Side-chain chemistry of a minibinder against a Nocardioidaceae deaminase-reductase domain

A binder at this site has to cover hydrophobic side chains while accommodating the exposed backbone, hydroxyls and charges that lie among them. Burying the first is favorable, but burying the rest strips away water and calls for replacement hydrogen bonds. The target was a bacterial bifunctional deaminase-reductase C-terminal domain-containing protein from Nocardioidaceae.

Target sequence: MTKAWDGLVYIGTSVDGQVARPDGSLDWLLSRGEAAGDAGYSTFMERVDVILMGRATYEVVSGFEPWPYAETPVVVLSTTLTDGQDDRVRVVRSLEEASDLFHSMRAGGVYVDGASTIQSCLAAGWVDELTISQVPVLIGAGIPLFRMLPHDVDLVLERSVVLGGGMVQTTYRVQHS

Starting binder: MSEKMKELAKEYDDYLKRRLKEEGGISESTYLFLTSITISALVVLALGNGDVPAPDPGDELYRPNN

Structure prediction before any mutation:
């Protein structure tokens, strides 16, 4: 079955490729990121028909109030969460189940959310577009966005935009095969 | 890690809401941008610290050495 939807990634890193300090702190990002304005987020979300995340991302977002995704459908990949206990989300048990759901919804764009979910989906060939907002800082030690790739993943540059505060946002298309 | 992740999530949720509400603060679109990348980033603690919730087979792709 040919995938009818695009897997979209939208995330921020330091220049040296880190998404967080080793202890998870994001002071370096938040102190600098306000200068970027909305960084094209509103336009990105117009392309998003559904959000895909893992259980860990769901647990993080459940701590945010109000719910940050408004009416955008959210799908959580988990074999342990009980579906139906949180009517803000739907639970799927496998990537195949998620794909079937996206096709039934006629989704065009799927926002793959959470750094760990991004790595898993990239390995599965499910990421089609990467938008990375690079914050003008080196933090030296941290948690890298990408690690343990089994193969190199070729990218084609689609655009690169200078944002406020010295941030550069680059969008790549993922080349499959 | 679960407790650290919850602490950071609450800290950043409170910070971003305050910045949204303050005079001279941030716009709603900037708030949503920062909230989104904050949530995306915080999940990496589950990979790096070993203090994670009970394994979820749907999350096994996050555990390359198990």
């Amino acid at each position: 079955m040919t995938k009818a939807w695009d897997g979209l990634v939208y995330i921020g890193t330091s220049v040296d490729g880190q998404v967080a300090r080793p202890d998870g702190s994001l002071d370096w990002l938040l102190s600098r990121g306000e200068a970027a304005g909305d960084a094209g987020y509103s336009t990105f979300m117009e392309r998003v028909d559904v959000i895909l995340m893992g259980r860990a991302t769901y647990e993080v977002v459940s701590g945010f109030e109000p719910w940050p995704y408004a009416e955008t459908p959210v799908v959580v990949l988990s074999t342990t969460l009980t579906d139906g206990q949180d009517d803000r989300v739907r639970v799927v048990r496998s990537l195949e189940e998620a794909s079937d759901l996206f096709h039934s919804m006629r989704a065009g764009g799927v926002y793959v959310d959470g750094a760990s979910t991004i790595q898993s989906c990239l390995a599965a060939g499910w990421v089609d577009e990467l938008t990375i907002s690079q914050v003008p800082v080196l933090i030296g030690a941290g948690i890298p966005l990408f690690r343990m790739l089994p193969h190199d993943v070729d990218l084609v540059l689609e655009r690169s935009v200078v944002l406020g505060g010295g941030m550069v946002q680059t969008t790549y298309r993922v080349q499959h095969s | 890690m679960s407790e650290k992740m919850k602490e950071l999530a609450k800290e950043y949720d409170d910070y971003l809401k305050r910045r949204l509400k303050e005079e001279g603060g941030i716009s709603e679109s900037t708030y949503l941008f920062l909230t989104s990348i904050t949530i995306s980033a915080l999940v990496v603690l589950a990979l790096g610290n070993g203090d994670v919730p009970a394994p979820d087979p749907g999350d096994e792709l996050y555990r390359p050495n198990n």

The 66-residue minibinder laid its second helix across the site, with the first helix alongside and a loop and short third helix reaching toward target Ser78 and Ser116. All structures and binding effects here were computed from models, and none was measured. Each mutant was made from, and compared with, the running best, initially the starting design.

1. P55D was predicted to render the binder neither more nor less potent at binding the target. Neither proline nor aspartate made a lasting contact from this loop position, so the new carboxylate probably stayed in solvent. The mutation was not kept.

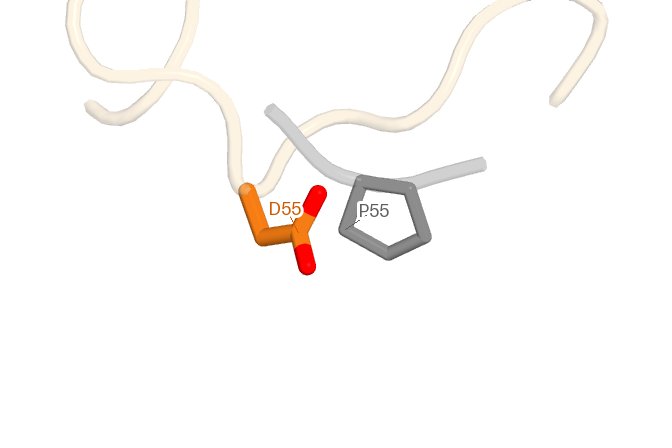
P55D, with the old binder laid onto the new pose, the old side chain gray and the new one orange; target residues, blue in other close-ups, are too distant to be drawn. Only one of the repeated predictions is pictured each time, with dashes for its possible hydrogen bonds; the text follows the consensus of the predictions, so the two can differ.

2. The D56I mutation spared predicted affinity for the target. In the binder's loop, Asp56 had lain against target Arg55 and hydrogen-bonded to Ser78, Thr79 and Thr80, whereas isoleucine touched only target Leu95. Those hydrogen bonds may have been worth little more than the bonds to water they replaced. The running best was unchanged.

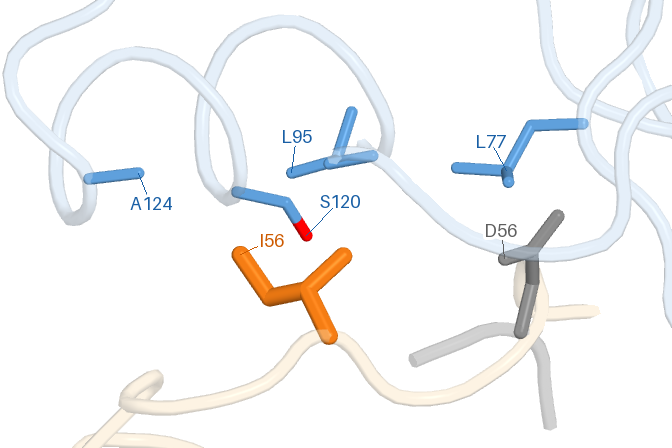
D56I, with the old binder overlaid on the new pose, near target Leu77, Leu95, Ser120 and Ala124.

3. In the modelled complex, A9L/S29W/T30E was an affinity-neutral change. Leu9 in the binder's first helix met target Val60 and Phe64, which alanine had only grazed. On the second helix, Trp29 spread from target Asp38 to Tyr41, Ser42 and Met45, while Glu30 lost threonine's hydrogen bond to the target Gly37 backbone. Gains and losses may have cancelled, and the mutant was set aside.

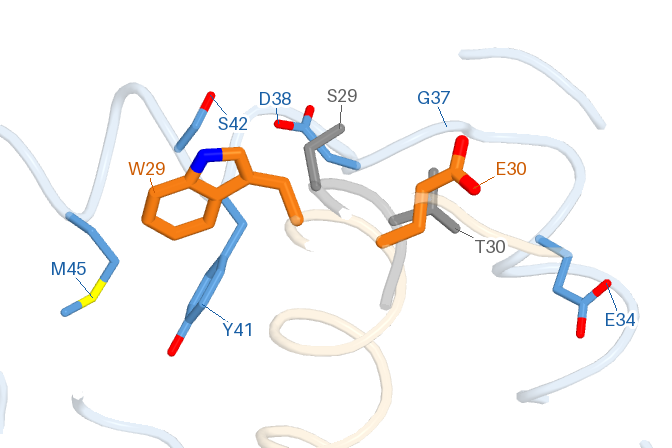
S29W and T30E beside target Gly37, Asp38, Tyr41, Ser42 and Met45.

4. L16K rendered the binder less potent in predicted binding. The first-helix leucine had only brushed target Leu30. Lysine hydrogen-bonded to the target Glu65 backbone, but binder Asp13 and Lys17 lost their bonds there, and binder Tyr12 lost its bond to the target Leu26 backbone. The lysine seems to have competed with its own neighbors, and leucine stayed.

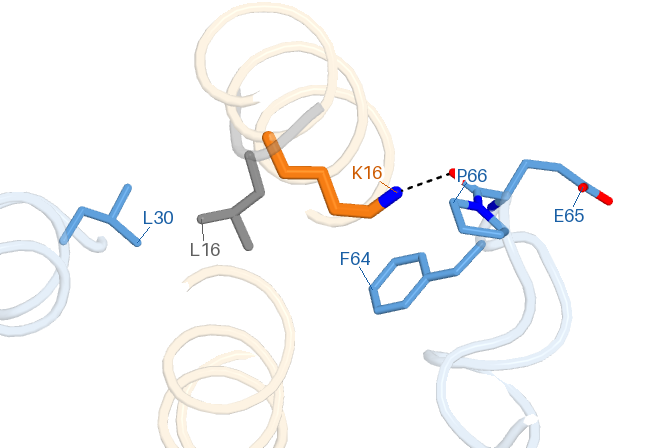
L16K among target Leu30, Phe64, Glu65 and Pro66.

5. The S29L/L34R/T38I mutations severely compromised predicted affinity. The original second-helix residues had rested on the target, serine at Asp38, leucine at Leu30, Gly33 and Glu34, and threonine at Leu26. The mutant could not be placed reliably, so its contacts are unknown. A charge forced into the leucine's seat is a plausible cause, but no mutation was isolated.

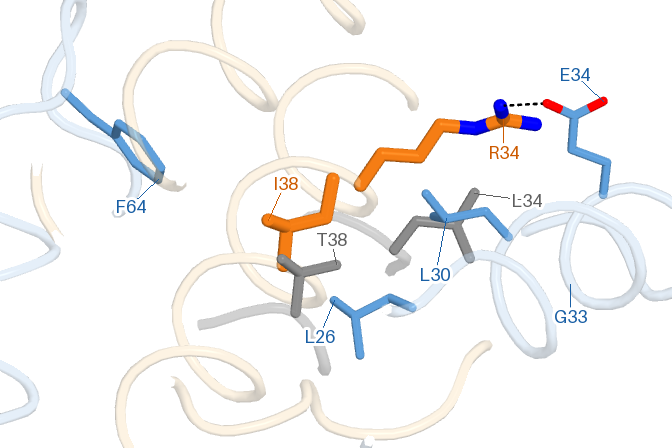
L34R and T38I with target Leu26, Leu30, Gly33, Glu34 and Phe64.

6. The D56P variant was computed to be an affinity-neutral change. Proline gave up the aspartate's hydrogen bonds to target Ser78, Thr79 and Thr80 and found no stable partner. As with isoleucine, this suggested that the network added little net binding from this position. The starting design remained the running best.

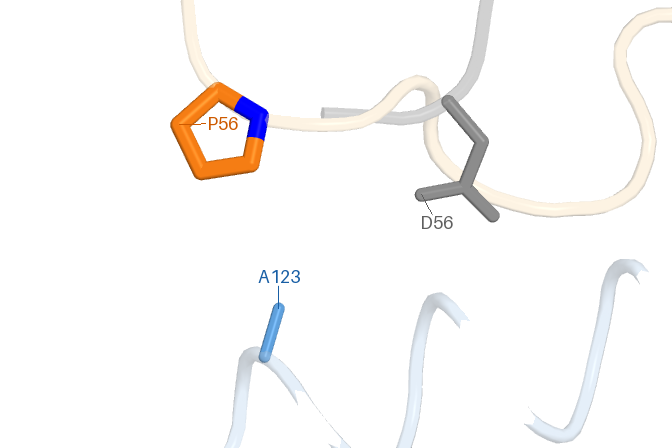
D56P near target Ala123, with the old binder overlaid on the new pose.

7. S36L/I39L/D59Q was predicted to make the binder less potent. Binder Leu36 traded serine's hydrogen bond to target Tyr111 for wider contact with the aromatic cluster of Tyr10, Tyr41, Phe44 and Tyr111. Binder Leu39 lost isoleucine's contact with target Val60, and Gln59 in the third helix lost aspartate's bond to the target Arg55 backbone. Any of these losses could have outweighed the added burial.

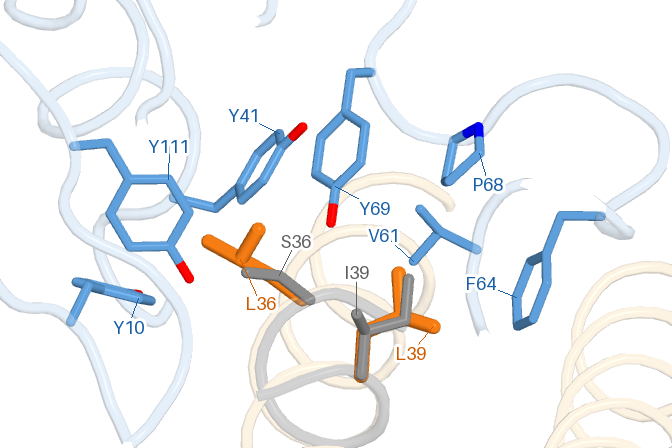
S36L and I39L against target Tyr10, Tyr41, Val61, Phe64, Pro68 and Tyr111.

8. The D56E mutation compromised modelled affinity. Glutamate kept most of the aspartate's hydrogen bonds around target Ser78 and Thr80 and added a salt bridge to target Arg55. It lost the bond to the target Thr79 side chain, but isoleucine and proline had lost that without penalty. The contacts do not explain this result.

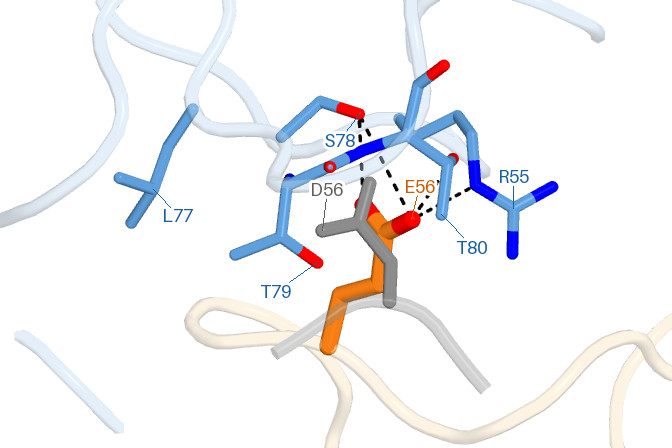
D56E beside target Arg55, Ser78, Thr79 and Thr80.

9. For the modelled complex, M5W/Y12L/V44I was an affinity-reducing change. Binder Trp5 touched target Val60 as methionine had, and binder Ile44 kept target Ala115 and Ile143 but lost Val19. Binder Leu12 still covered target Leu26 and Leu30 but had no hydroxyl to bond with the Leu26 backbone. That missing bond may have mattered, although it was not tested separately.

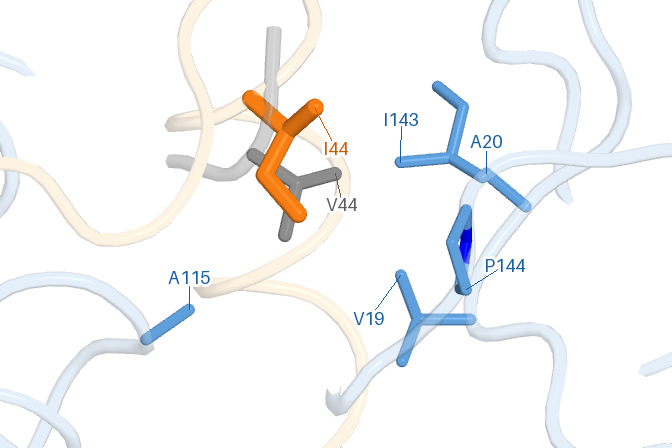
V44I among target Val19, Ala20, Ala115, Ile143 and Pro144.

10. A9V/D13Y/Y15N left the binder less potent in the predictions. Binder Val9 reached target Val60 and Phe64, but binder Tyr13 lost aspartate's bond to the target Glu65 backbone, and binder Lys17 let go there too. Binder Asn15 lost tyrosine's bond to target Glu34 and scarcely reached Leu30. The first helix probably gave up more in polar anchoring than it gained in packing.

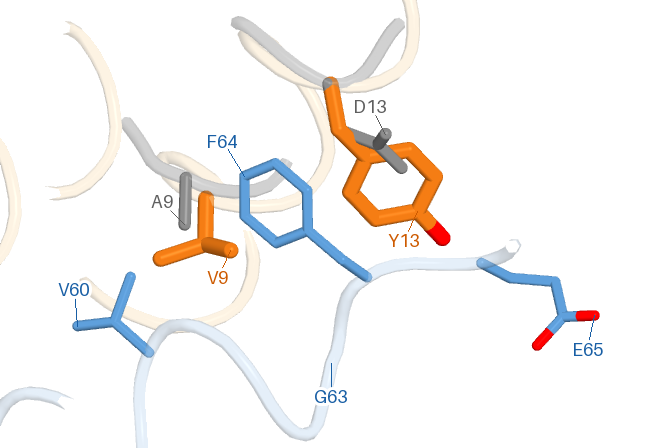
A9V and D13Y facing target Val60, Gly63, Phe64 and Glu65.

11. The F33L/T35M/Y62T mutations sharply compromised predicted affinity. Binder Leu33 kept the ring's contacts with target Tyr10 and Ala39 but lost Asp38 and Tyr41, while binder Met35 met target Phe64 as threonine had. In the third helix, Thr62 no longer covered target Ser116 and Thr117. Shrinking both aromatics likely left gaps, though the cost cannot be apportioned.

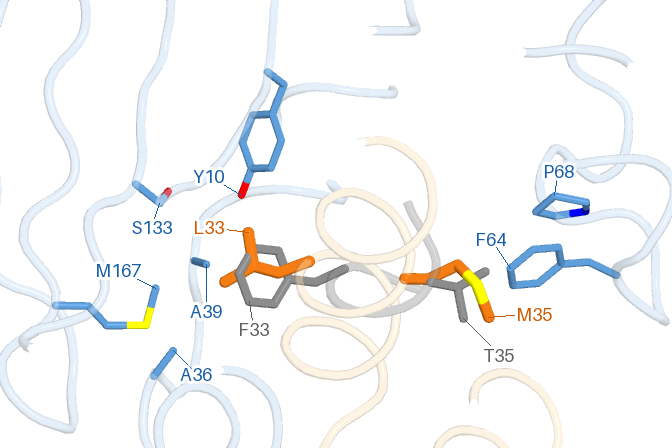
F33L and T35M with target Tyr10, Ala39, Phe64 and Pro68.

12. The F33V variant was an affinity-reducing change in the models. Valine held on to target Asp38 and Tyr41 but lost Tyr10 and Ala39, and nearby binder Thr30 lost its bond to the target Gly37 backbone. A short, branched side chain apparently could not span this pocket. Phenylalanine stayed.

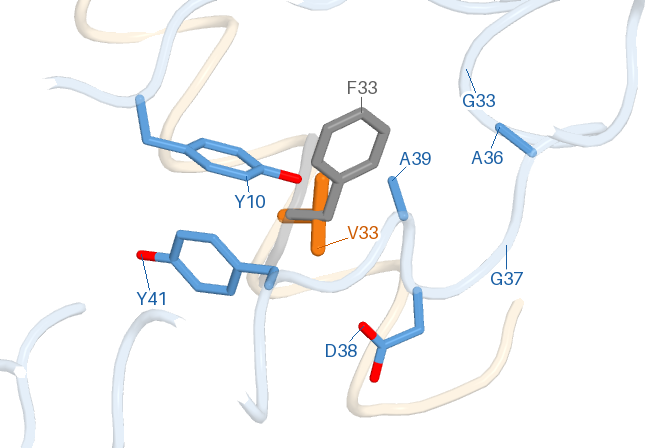
F33V amid target Tyr10, Gly37, Asp38, Ala39 and Tyr41.

13. T38L was predicted to render the binder less potent. Midway along the second helix, threonine had rested on target Leu26, whereas leucine contacted target Phe64. Hydrogen bonds from binder Asp13 to the target Glu65 backbone and from binder Ser36 to target Tyr111 disappeared. The larger side chain may have shifted the seating of the helices.

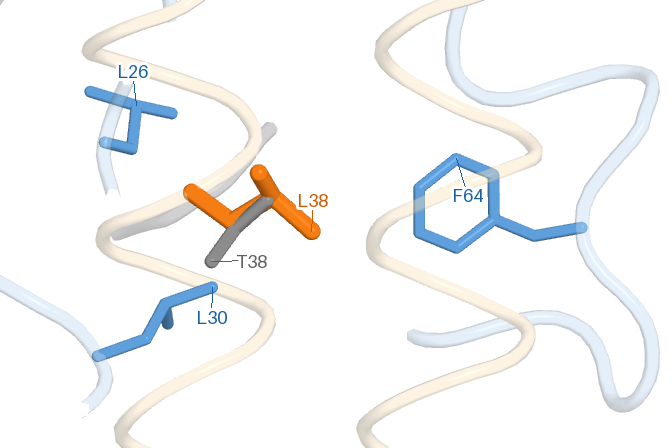
T38L with target Leu26, Leu30 and Phe64.

14. The L8F/L34Y/A41G mutations greatly compromised computed affinity. Binder Phe8 lost leucine's contact with target Gly24, and binder Gly41 lacked the methyl that had sat against target Val19 and Leu26. Binder Tyr34 lay on target Leu29 and Leu30 and bonded to the Glu34 backbone, while binder Tyr12 and Tyr15 lost their hydrogen bonds. Crowding at position 34 and a cavity at 41 are both plausible. The starting design was still the running best.

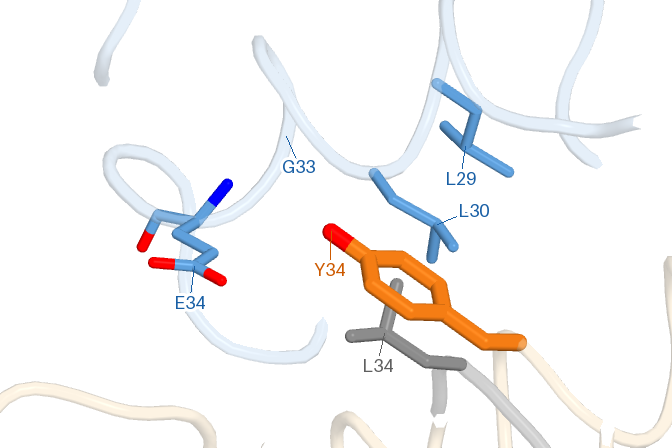
L34Y against target Leu29, Leu30, Gly33 and Glu34.

15. For the binder in complex with the target, A9I was predicted to be an affinity-enhancing change. Alanine had hardly reached target Val60 and Phe64, and isoleucine settled against both and against Gly63, probably filling a hydrophobic gap. Leucine and valine had reached this patch too, but their shapes or their companion mutations may have denied them a gain. A9I became the running best.

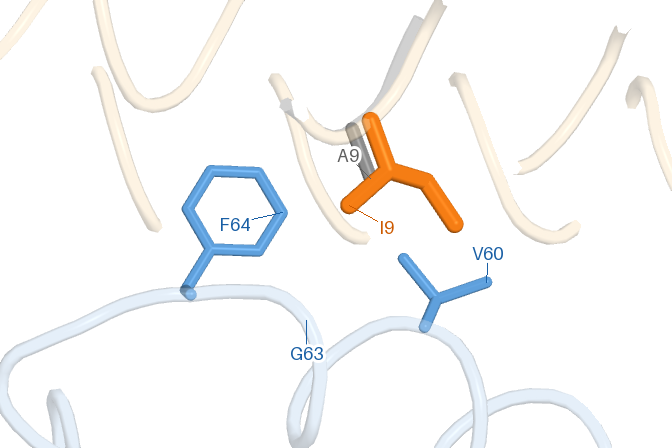
A9I facing target Val60, Gly63 and Phe64.

16. L8R/F33R/P55G, added to A9I, left predicted potency about the same. Binder Arg8 turned a marginal contact into a hydrogen bond with the target Asp23 backbone, and binder Gly55 only skimmed target Thr79. Binder Arg33 lost target Asp38 and Met167 but still spanned Tyr10, Ala39 and Tyr41, and bonded to the target backbone at Gly33 and Gly37. Its long aliphatic stem may have stood in for the ring. These mutations were not carried forward.

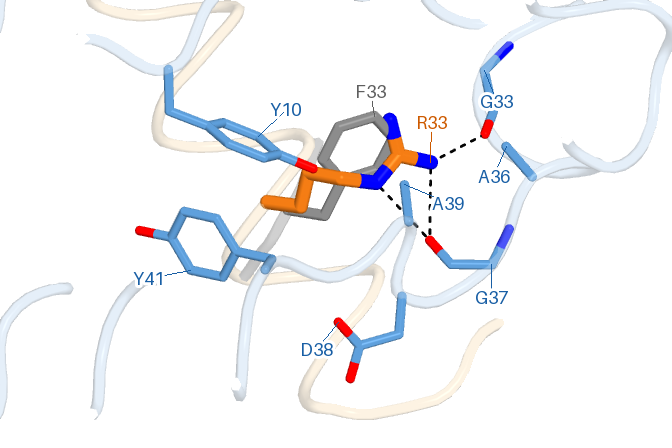
F33R amid target Tyr10, Gly33, Gly37, Ala39 and Tyr41.

17. The I37Q/P55D/D56I mutations boosted predicted affinity over A9I alone. Binder Gln37 kept isoleucine's contacts with target Ile11 and Leu29 and added a hydrogen bond to the backbone of Gly12, in a target strand. In the binder's loop, Asp55 took over the site at target Arg55, Ser78, Thr79 and Thr80, while Ile56 moved onto target Leu77 and Thr117. The third helix gained bonds to target Ser116 and Ser120, although bonds elsewhere to target Glu34, Tyr111 and Asp113 were lost. Each loop mutation had been neutral alone in the starting design, so the gain could reflect their cooperation, the glutamine, or both. All three were kept.

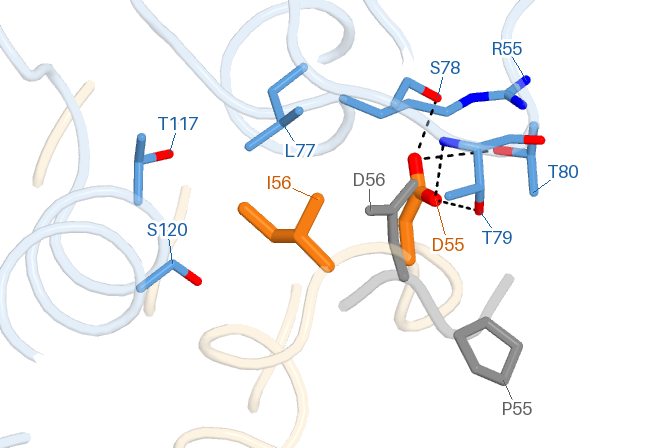
P55D and D56I, with the old binder overlaid on the new pose, beside target Arg55, Leu77, Ser78, Thr79, Thr80 and Thr117.

The best design overall was A9I/I37Q/P55D/D56I, which had a confidently modelled interface and was predicted to bind far better than the start.

Final binder: MSEKMKELIKEYDDYLKRRLKEEGGISESTYLFLTSQTISALVVLALGNGDVPADIPGDELYRPNN

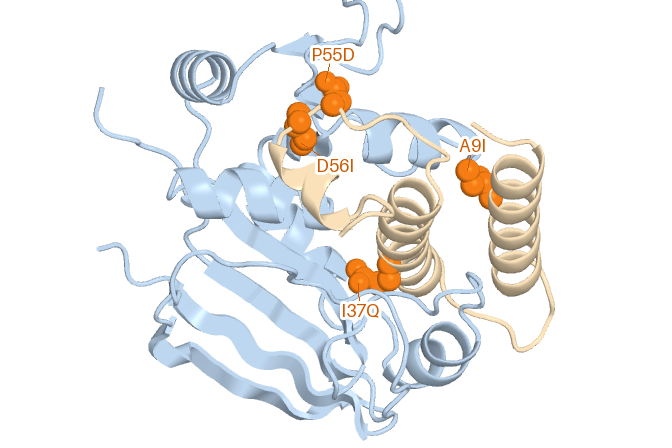
The whole final complex, with the target pale blue, the binder pale orange and the side chains that differ from the start as orange spheres.

The predictions favored a closely fitted second helix at the center of the interface. Binder position 33 suited a side chain long enough to span target Tyr10, Ala39 and Tyr41, and position 38 preferred threonine to leucine. Binder Leu34, Ala41 and the third helix's Tyr62 look worth preserving, as does Gln37 with its backbone hydrogen bond, although that evidence came only from combined mutations.

On the first helix, the models favored isoleucine at position 9 against target Val60 and Phe64, with binder Tyr12, Asp13 and Lys17 left free to bond to the target backbone. In the loop, the best design paired an aspartate at 55, facing the target's hydroxyls, with a hydrophobic residue at 56. The predictions argued against lysine at binder position 16, valine at 33 and glutamate at 56, and more broadly against adding bulk or a new hydrogen bond where it unseats the bonds that neighbors already make.